Interviewer: A phenylalanine sits on a strand of the target, a DUF3828 domain-containing protein from Brevundimonas, just ahead of a leucine and a run of serines. A 66-residue minibinder is modelled against this site.

The target sequence: MSLALAFAALLFVQDPAPAAQGPTDCPRMANETTSEVQHEVFCFVGWLYGPGTLETVTPLGIDAPRVFTSAALADMAAARRRGGDDGHPAFEADPVCDCQDPAGLRFLSSSVPEYSATEAVAVVHFDFGQGVELTPEDTRRRHTLHLKKEAGGWRIDDITKADGWSFRASLAQD

The starting binder: MLVEFKEREKYQAYIYEYEKDGKTKYIAVVLVKKPGATGEPLENYLPHYIPADSLEEVDDKLKLFD

In silico complex, binder last:
């Protein structure tokens, strides 16, 4: 088999058309109930939590620059250096889904209660349910995403949960 | 295209249908009334975004707001 065929085969394991480069499932509806910033954030969140995205996009790996702000990436790099060969506890699960295996993740809804042209707060609800039925409220996940708009689009600066956990704070430990 | 409107005590839902890659898809824009708000101005609502692959899925996810 020629190198060209092997190269073409590798390209056919290509990126899905990700919403981060342009939302695949995020048309602007003929409805003026959302601001342009809210729409942009809906598109980013809808892509990130959309069907199959976290199974192919690795927020803690090569895809981190598509997900996180430059400041968060710097903190992640610092945490990796402190962990060395032993690793760092903050990287034992994907903080976007709070999970080790994103299979079965189901995006439920999002809202953008606070925003400016360059910063936003998004609230995301998701679960690992099956079928169309909602899981019980105590098994659903609720993440608060703290977002900033960078040159390439919206990015996660921090992830927080109702119990007070923060991804950025977790990176600073140890 | 708007295909359904639902009004409930605490929210209004505008349900849109669109085509993506030959498949029919749905988006519900759910306007949740802010606490203490009265009247009809849209600034008194916080929009929520619900994507779905069917109207059945929209209806199931709308239960979040009941």
């Amino acid at each position: 088999m020629s190198l060209a065929l092997a190269f073409a085969a590798l390209l056919f394991v290509q990126d899905p058309a990700p919403a981060a480069q342009g939302p695949t499932d995020c048309p602007r509806m003929a409805n003026e109930t959302t601001s342009e910033v809210q729409h942009e954030v809906f598109c980013f969140v809808g892509w990130l939590y959309g069907p199959g995205t976290l199974e192919t996009v690795t927020p803690l790996g090569i895809d981190a620059p598509r997900v996180f702000t430059s400041a968060a990436l710097a903190d992640m790099a610092a945490a990796r250096r402190r962990g060395g060969d032993d690793g760092h506890p903050a990287f034992e699960a994907d903080p976007v889904c709070d999970c080790q295996d994103p299979a079965g993740l189901r995006f439920l809804s999002s809202s953008v209660p606070e925003y400016s042209a360059t910063e936003a707060v998004a609230v995301v609800h998701f679960d690992f349910g099956q079928g169309v039925e909602l899981t019980p409220e105590d098994t659903r996940r609720r993440h608060t995403l703290h977002l900033k708009k960078e040159a390439g689009g919206w990015r996660i600066d921090d992830i927080t949960k109702a119990d007070g956990w923060s991804f950025r704070a977790s990176l600073a430990q140890d | 295209m708007l295909v359904e409107f639902k009004e409930r005590e605490k929210y209004q839902a505008y349900i849109y249908e669109y085509e993506k890659d030959g498949k029919t898809k749905y988006i519900a824009v759910v306007l949740v009334k802010k606490p203490g708000a009265t009247g009809e101005p849209l600034e008194n609502y916080l929009p929520h975004y619900i994507p779905a692959d069917s109207l059945e899925e929209v209806d199931d996810k709308l239960k979040l707001f009941d």

How do they meet?

Designer: The binder's fourth strand joins that target strand through a backbone hydrogen bond between binder Tyr49 and target Ser110. All structures and outcomes here are predictions, not measurements, and real binding may differ. Replacements are always in the binder, and each design is compared with the parent sequence, the best so far.

Interviewer: What happens with histidine in place of Leu46, tyrosine in place of Pro51 and valine in place of Glu56?

Designer: Leu46 rests against target Ser111 and Pro113, Pro51 meets target Phe107, and Glu56 has no steady partner. Computed binding goes down sharply, with no reliable placement of the binder. A polar histidine or bulky tyrosine may spoil the strand's fit.

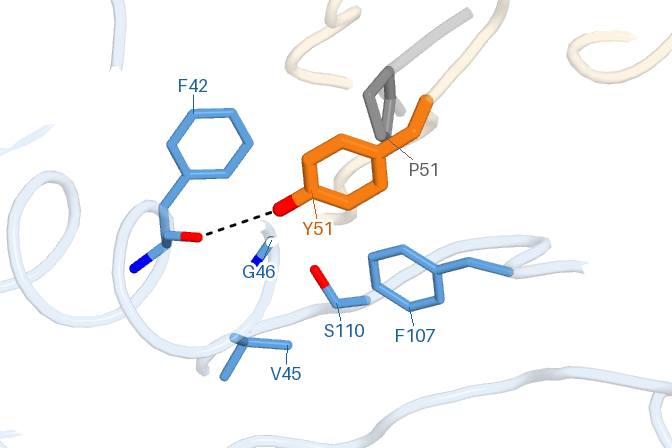
Tyrosine (orange) in place of Pro51 (gray), with target residues including Phe42, Gly46 and Phe107 in blue. The close-ups each come from a single predicted structure, whose polar contacts are dashed; some don't hold up in repeat predictions, and the text doesn't count them.

Interviewer: And glycine in place of Met1, glutamate in place of Lys20 and glutamine in place of Ile50?

Designer: Met1 makes no lasting contact, Lys20 lies against target Thr24 and Asp25, and Ile50 grazes target Leu108 and Ser109. This is a better predicted binder and becomes the parent sequence. Gln50 settles against target Ser109 and Tyr49 reaches target Phe107. That closer fit may outweigh Glu20's like charge near target Asp25 and Tyr16's lost hydrogen bond to target Asn31.

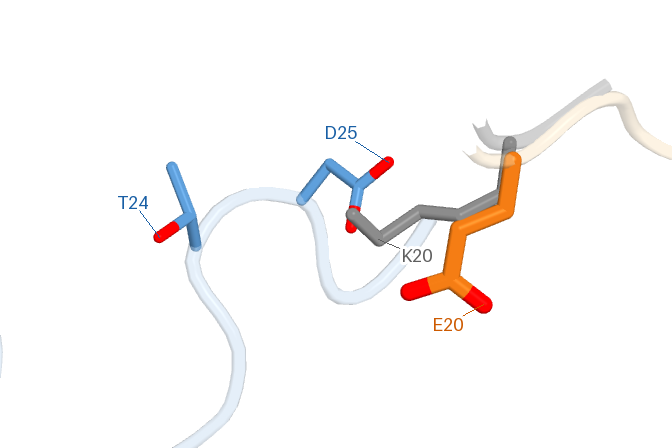
Glutamate in place of Lys20, with target Thr24 and Asp25.

Interviewer: What about serine in place of Tyr49 and glutamate in place of Leu64?

Designer: Tyr49 touches target Phe42 and Phe107, and Leu64 touches target His125 and Arg140. The design is far inferior by the score, and its position is uncertain. Serine can keep a backbone hydrogen bond, so lost side-chain packing at either position is the likelier cause.

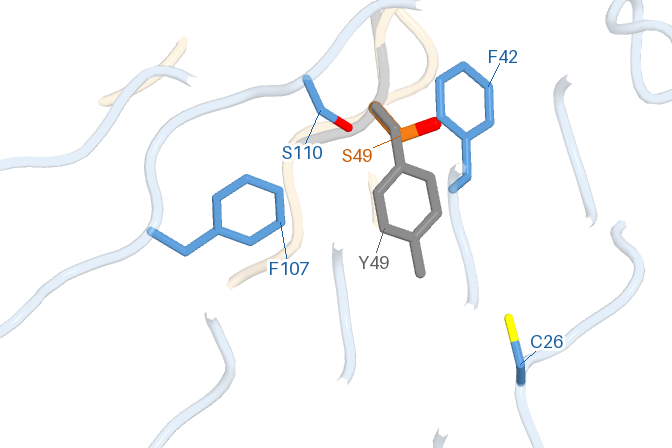
Serine in place of Tyr49, overlaid on the parent's pose, with target Phe42, Phe107 and Ser110.

Interviewer: Isoleucine in place of His48, phenylalanine in place of Gln50 and leucine in place of Asp60?

Designer: His48 and Gln50 meet target Ser111 and Ser109 respectively, while Asp60 forms a salt bridge with target Arg106. This is predicted to bind much worse, without a dependable pose. Greasy side chains probably suit these polar partners poorly.

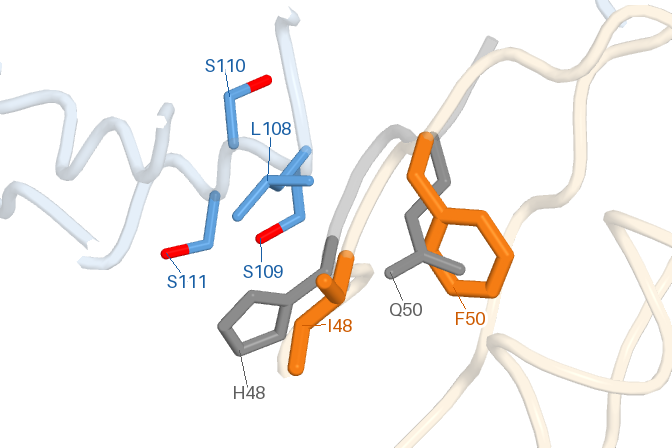
Isoleucine in place of His48 and phenylalanine in place of Gln50, with target Leu108 through Ser111.

Interviewer: How about methionine in place of both Ile27 and Leu31, with aspartate in place of Pro47?

Designer: Ile27 contacts target Met29, Leu31 brushes target Thr33, and Pro47 sits against target Thr34 and Gln38. Computed binding falls steeply, and no clear arrangement emerges. Trading a rigid ring for a charge may unsettle the strand, though the methionines could contribute.

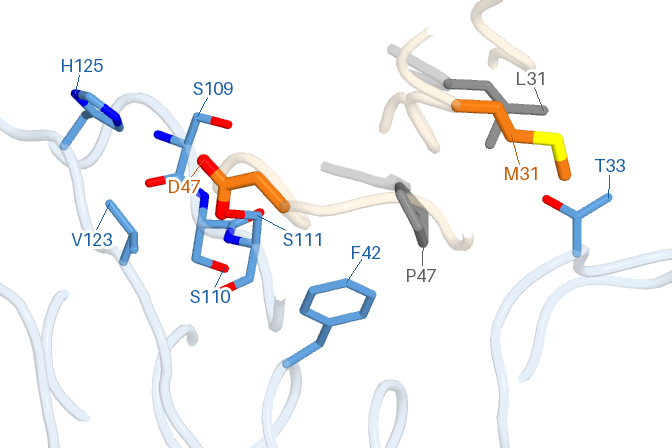
Aspartate in place of Pro47 and methionine in place of Leu31, overlaid on the parent's pose, with target Thr33, Phe42 and Ser111.

Interviewer: Phenylalanine in place of Tyr18, with alanine in place of both Leu46 and Pro51?

Designer: Tyr18 leans on target Pro27, Leu46 on target Ser111 and Pro113, and Pro51 on target Phe107. The result is a far poorer predicted binder that cannot be placed reliably. Alanines are probably too small to preserve the packing along the strand.

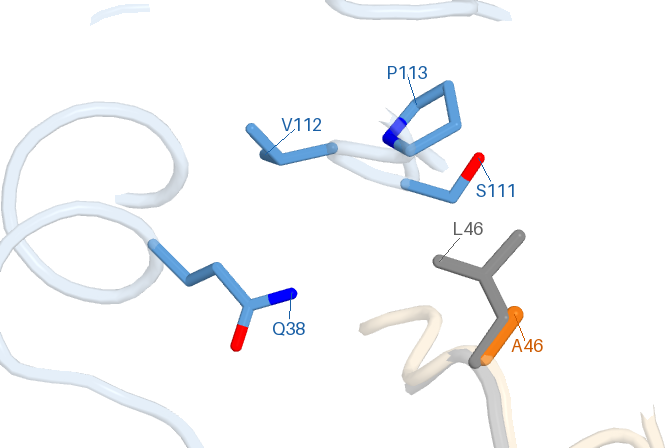
Alanine in place of Leu46, overlaid on the parent's pose, with target Ser111 and Pro113.

Interviewer: What follows from glycine in place of Tyr16 and phenylalanine in place of Leu31?

Designer: Tyr16 covers target Met29, and Leu31 skims target Thr33. Computed binding goes down a long way. Gly16 hardly reaches that methionine, and Phe31 still only skims the threonine. The missing tyrosine ring, or glycine's flexibility in a strand, plausibly outweighs a new hydrogen bond from Gln50 to the backbone of target Leu108.

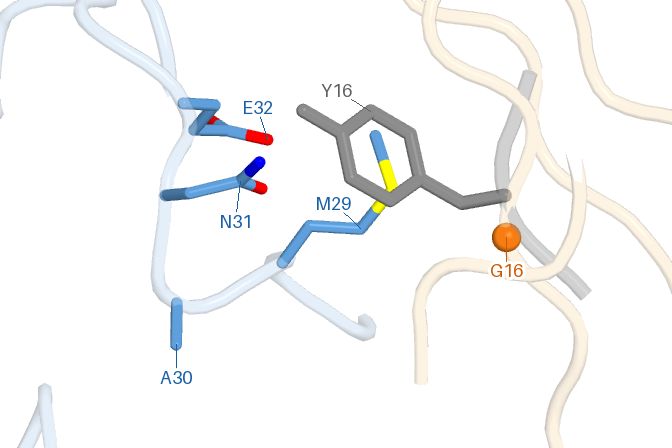
Glycine in place of Tyr16, with target Met29 and Asn31.

Interviewer: And arginine in place of Tyr16 with threonine in place of Leu46?

Designer: The original residues cover target Met29 and the target's Ser111 and Pro113 patch. This design is predicted to bind far worse, and its contacts are unresolved. Both replacements bring polarity where nonpolar contact seems useful.

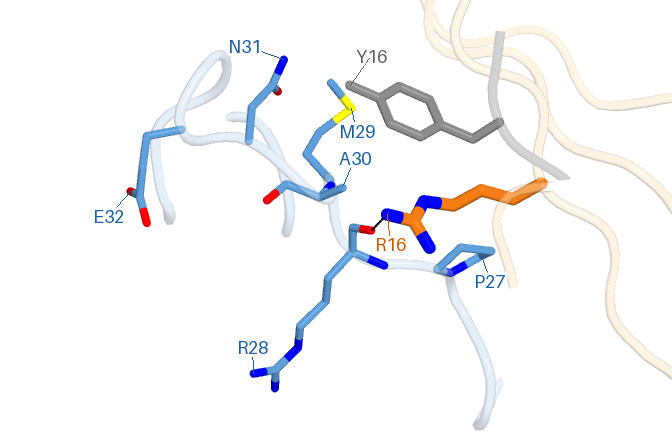
Arginine in place of Tyr16, with target Pro27 through Glu32.

Interviewer: Isoleucine in place of Glu20 and tyrosine in place of Lys63?

Designer: Glu20 sits near the like charge of target Asp25, and Lys63 has no steady partner. The design is inferior by the score. Ile20 touches that aspartate, Tyr63 stays free, and Tyr16 regains its bond to target Asn31, but Tyr49 leaves target Phe107. These mixed changes do not clearly explain the decline.

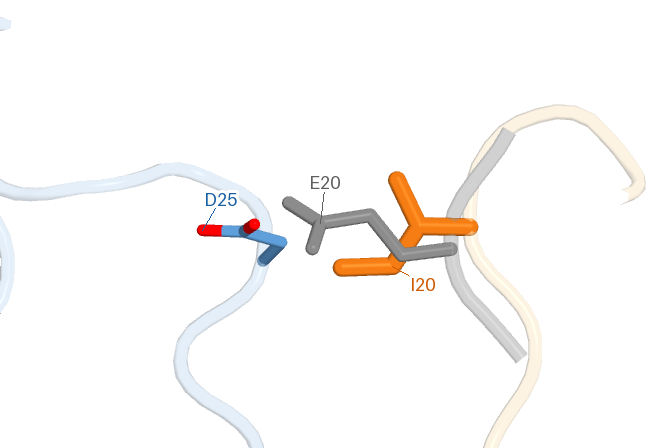
Isoleucine in place of Glu20, with target Asp25.

Interviewer: What of alanine in place of Glu19, valine in place of Pro47 and arginine in place of Lys63?

Designer: Only Pro47 steadily touches the target, at Thr34 and Gln38. Computed binding drops heavily, leaving no trustworthy pose. Suspicion again falls on losing the proline, though its effect is not isolated.

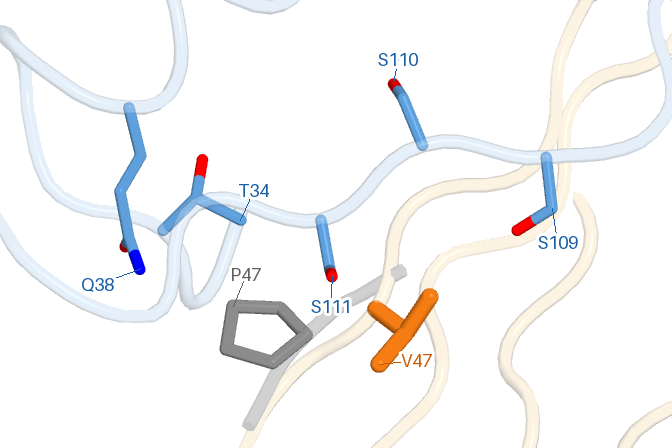
Valine in place of Pro47, overlaid on the parent's pose, with target Thr34 and Gln38.

Interviewer: Lysine in place of Glu20 and aspartate in place of Lys61?

Designer: Glu20 neighbours target Asp25. Lys61 lies along target Arg106 and Leu108 and hydrogen bonds to the backbone of target Phe107. This is a much poorer predicted binder, with no settled placement. The starting design tolerates Lys20, so the likelier cause is aspartate, which lacks lysine's reach and cannot donate that bond.

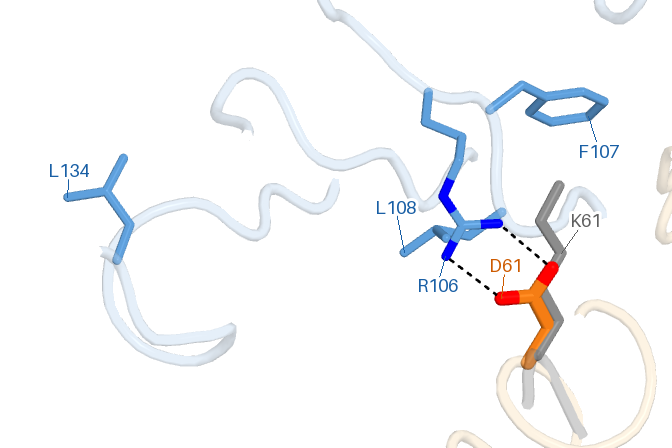
Aspartate in place of Lys61, with target Arg106, Phe107 and Leu108.

Interviewer: How does tyrosine in place of Gln50 fare with glutamate in place of Leu64?

Designer: Gln50 meets target Ser109, and Leu64 meets target His125 and Arg140. By the score it is greatly inferior, and the pose is doubtful. Both designs carrying Glu64 suffer, suggesting that nonpolar packing matters more here than an opposite charge near the arginine.

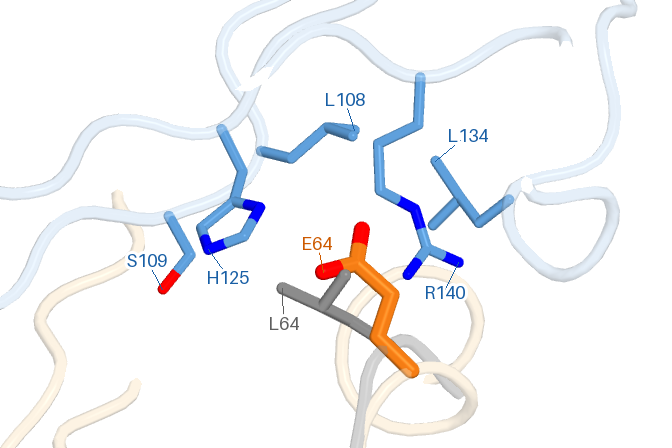
Glutamate in place of Leu64, overlaid on the parent's pose, with target His125 and Arg140.

Interviewer: Alanine in place of Pro41 and aspartate in place of Glu57?

Designer: Neither original residue holds a steady target contact. Computed binding goes up, making this the parent sequence. Asp57 forms a salt bridge with target Arg106, while Ala41 remains free. The bridge may offset Lys61's like charge near that arginine and Tyr49's lost contact with target Phe107, though the loop replacement could also help.

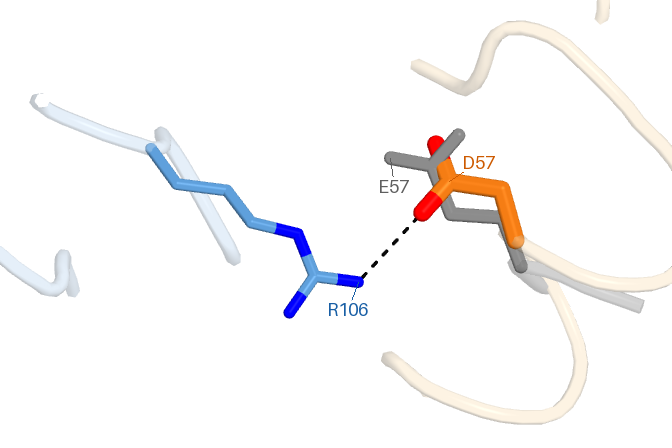
Aspartate in place of Glu57, with target Arg106.

Interviewer: And threonine in place of His48 with histidine in place of Leu64?

Designer: His48 now hydrogen bonds to target Ser109 and touches target Ser111, while Leu64 rests on target His125. The design is predicted to bind much worse, with no reliable contacts to inspect. Threonine may be too short for that bond, and histidine too polar to stand in for leucine.

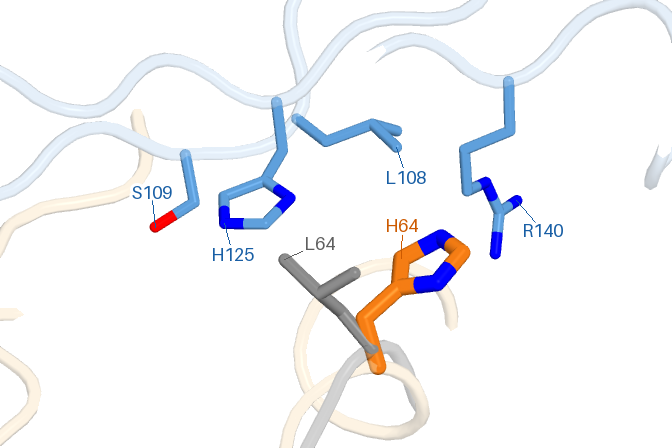
Histidine in place of Leu64, overlaid on the parent's pose, with target Leu108, His125 and Arg140.

Interviewer: Asparagine in place of Tyr14 and isoleucine in place of Phe65?

Designer: They only graze target Asn31 and Ser109 respectively. Computed binding goes down markedly. Neither new residue holds a contact, and Ile27 loses target Met29, His48 its bond to target Ser109, and Asp60 its bridge to target Arg106. The aromatic rings may support the binder's own shape.

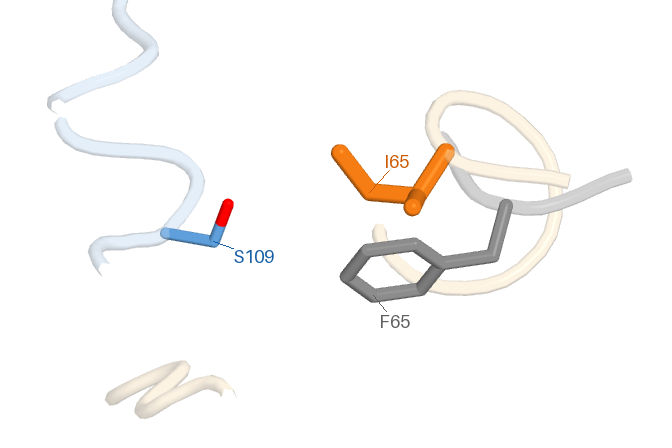
Isoleucine in place of Phe65, with target Ser109.

Interviewer: What about phenylalanine in place of Ile27 and leucine in place of Pro51?

Designer: Ile27 touches target Pro27 and Met29, and Pro51 touches target Phe107. This design is superior by the score, and both replacements are kept. Binder Phe27 lies against target Pro27 and Arg28, and Leu51 spans target Gly46 and Phe107. Tyr14 gains target Met29, while Tyr49 meets target Cys26 and hydrogen bonds to the backbone of target Pro27. Together, the larger nonpolar side chains seem to fill the interface better.

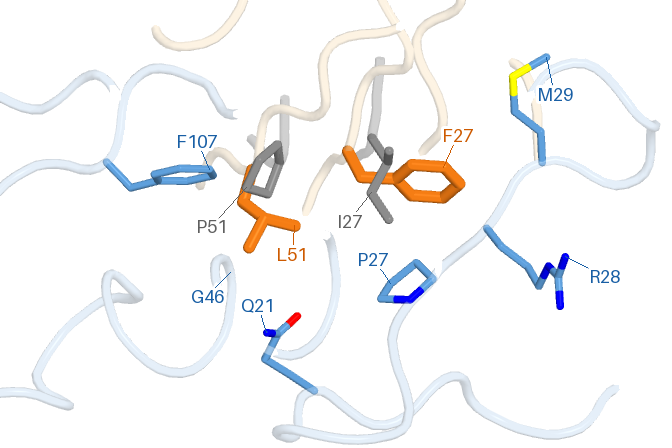
Phenylalanine in place of Ile27 and leucine in place of Pro51, with target Pro27, Arg28, Gly46 and Phe107.

Interviewer: Which design is best overall?

Designer: That one, which has a confidently modelled interface and is predicted to bind far better than the start. It carries Gly1, Glu20, Phe27, Ala41, Gln50, Leu51 and Asp57.

Its sequence: GLVEFKEREKYQAYIYEYEEDGKTKYFAVVLVKKPGATGEALENYLPHYQLADSLEDVDDKLKLFD

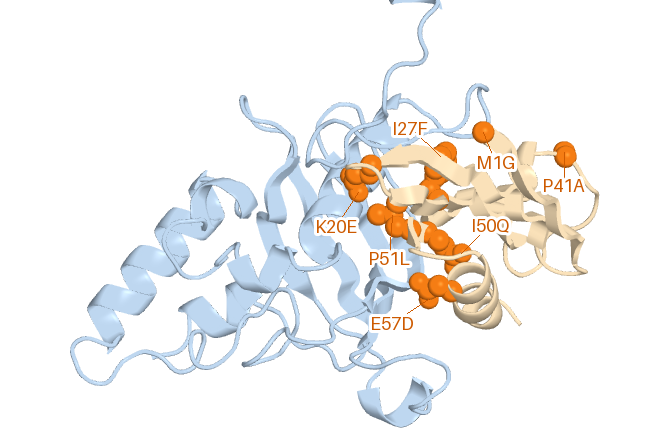
The final complex, with the target pale blue, the binder pale orange and side chains that differ from the start as orange spheres.

Interviewer: What does this target want from a binder?

Designer: The predictions favor a strand paired at target Ser110, with nonpolar Leu46, rigid Pro47, polar His48 and Gln50 facing the target's serines, aromatic Tyr49 against target Phe42, and Leu51 against target Phe107. On one flank, they favor aromatic rings at binder positions 14, 16, 18 and 27 around target Pro27 through Met29. On the other, they favor a helix offering Asp57 and Asp60 to target Arg106, Lys61 to the target backbone, and Leu64 to target His125 and Arg140.

They disfavor shrinking the packing residues or making them polar, making the polar contacts greasy, and reversing Lys61's charge. Because the replacements come in groups, each single-position preference remains an inference.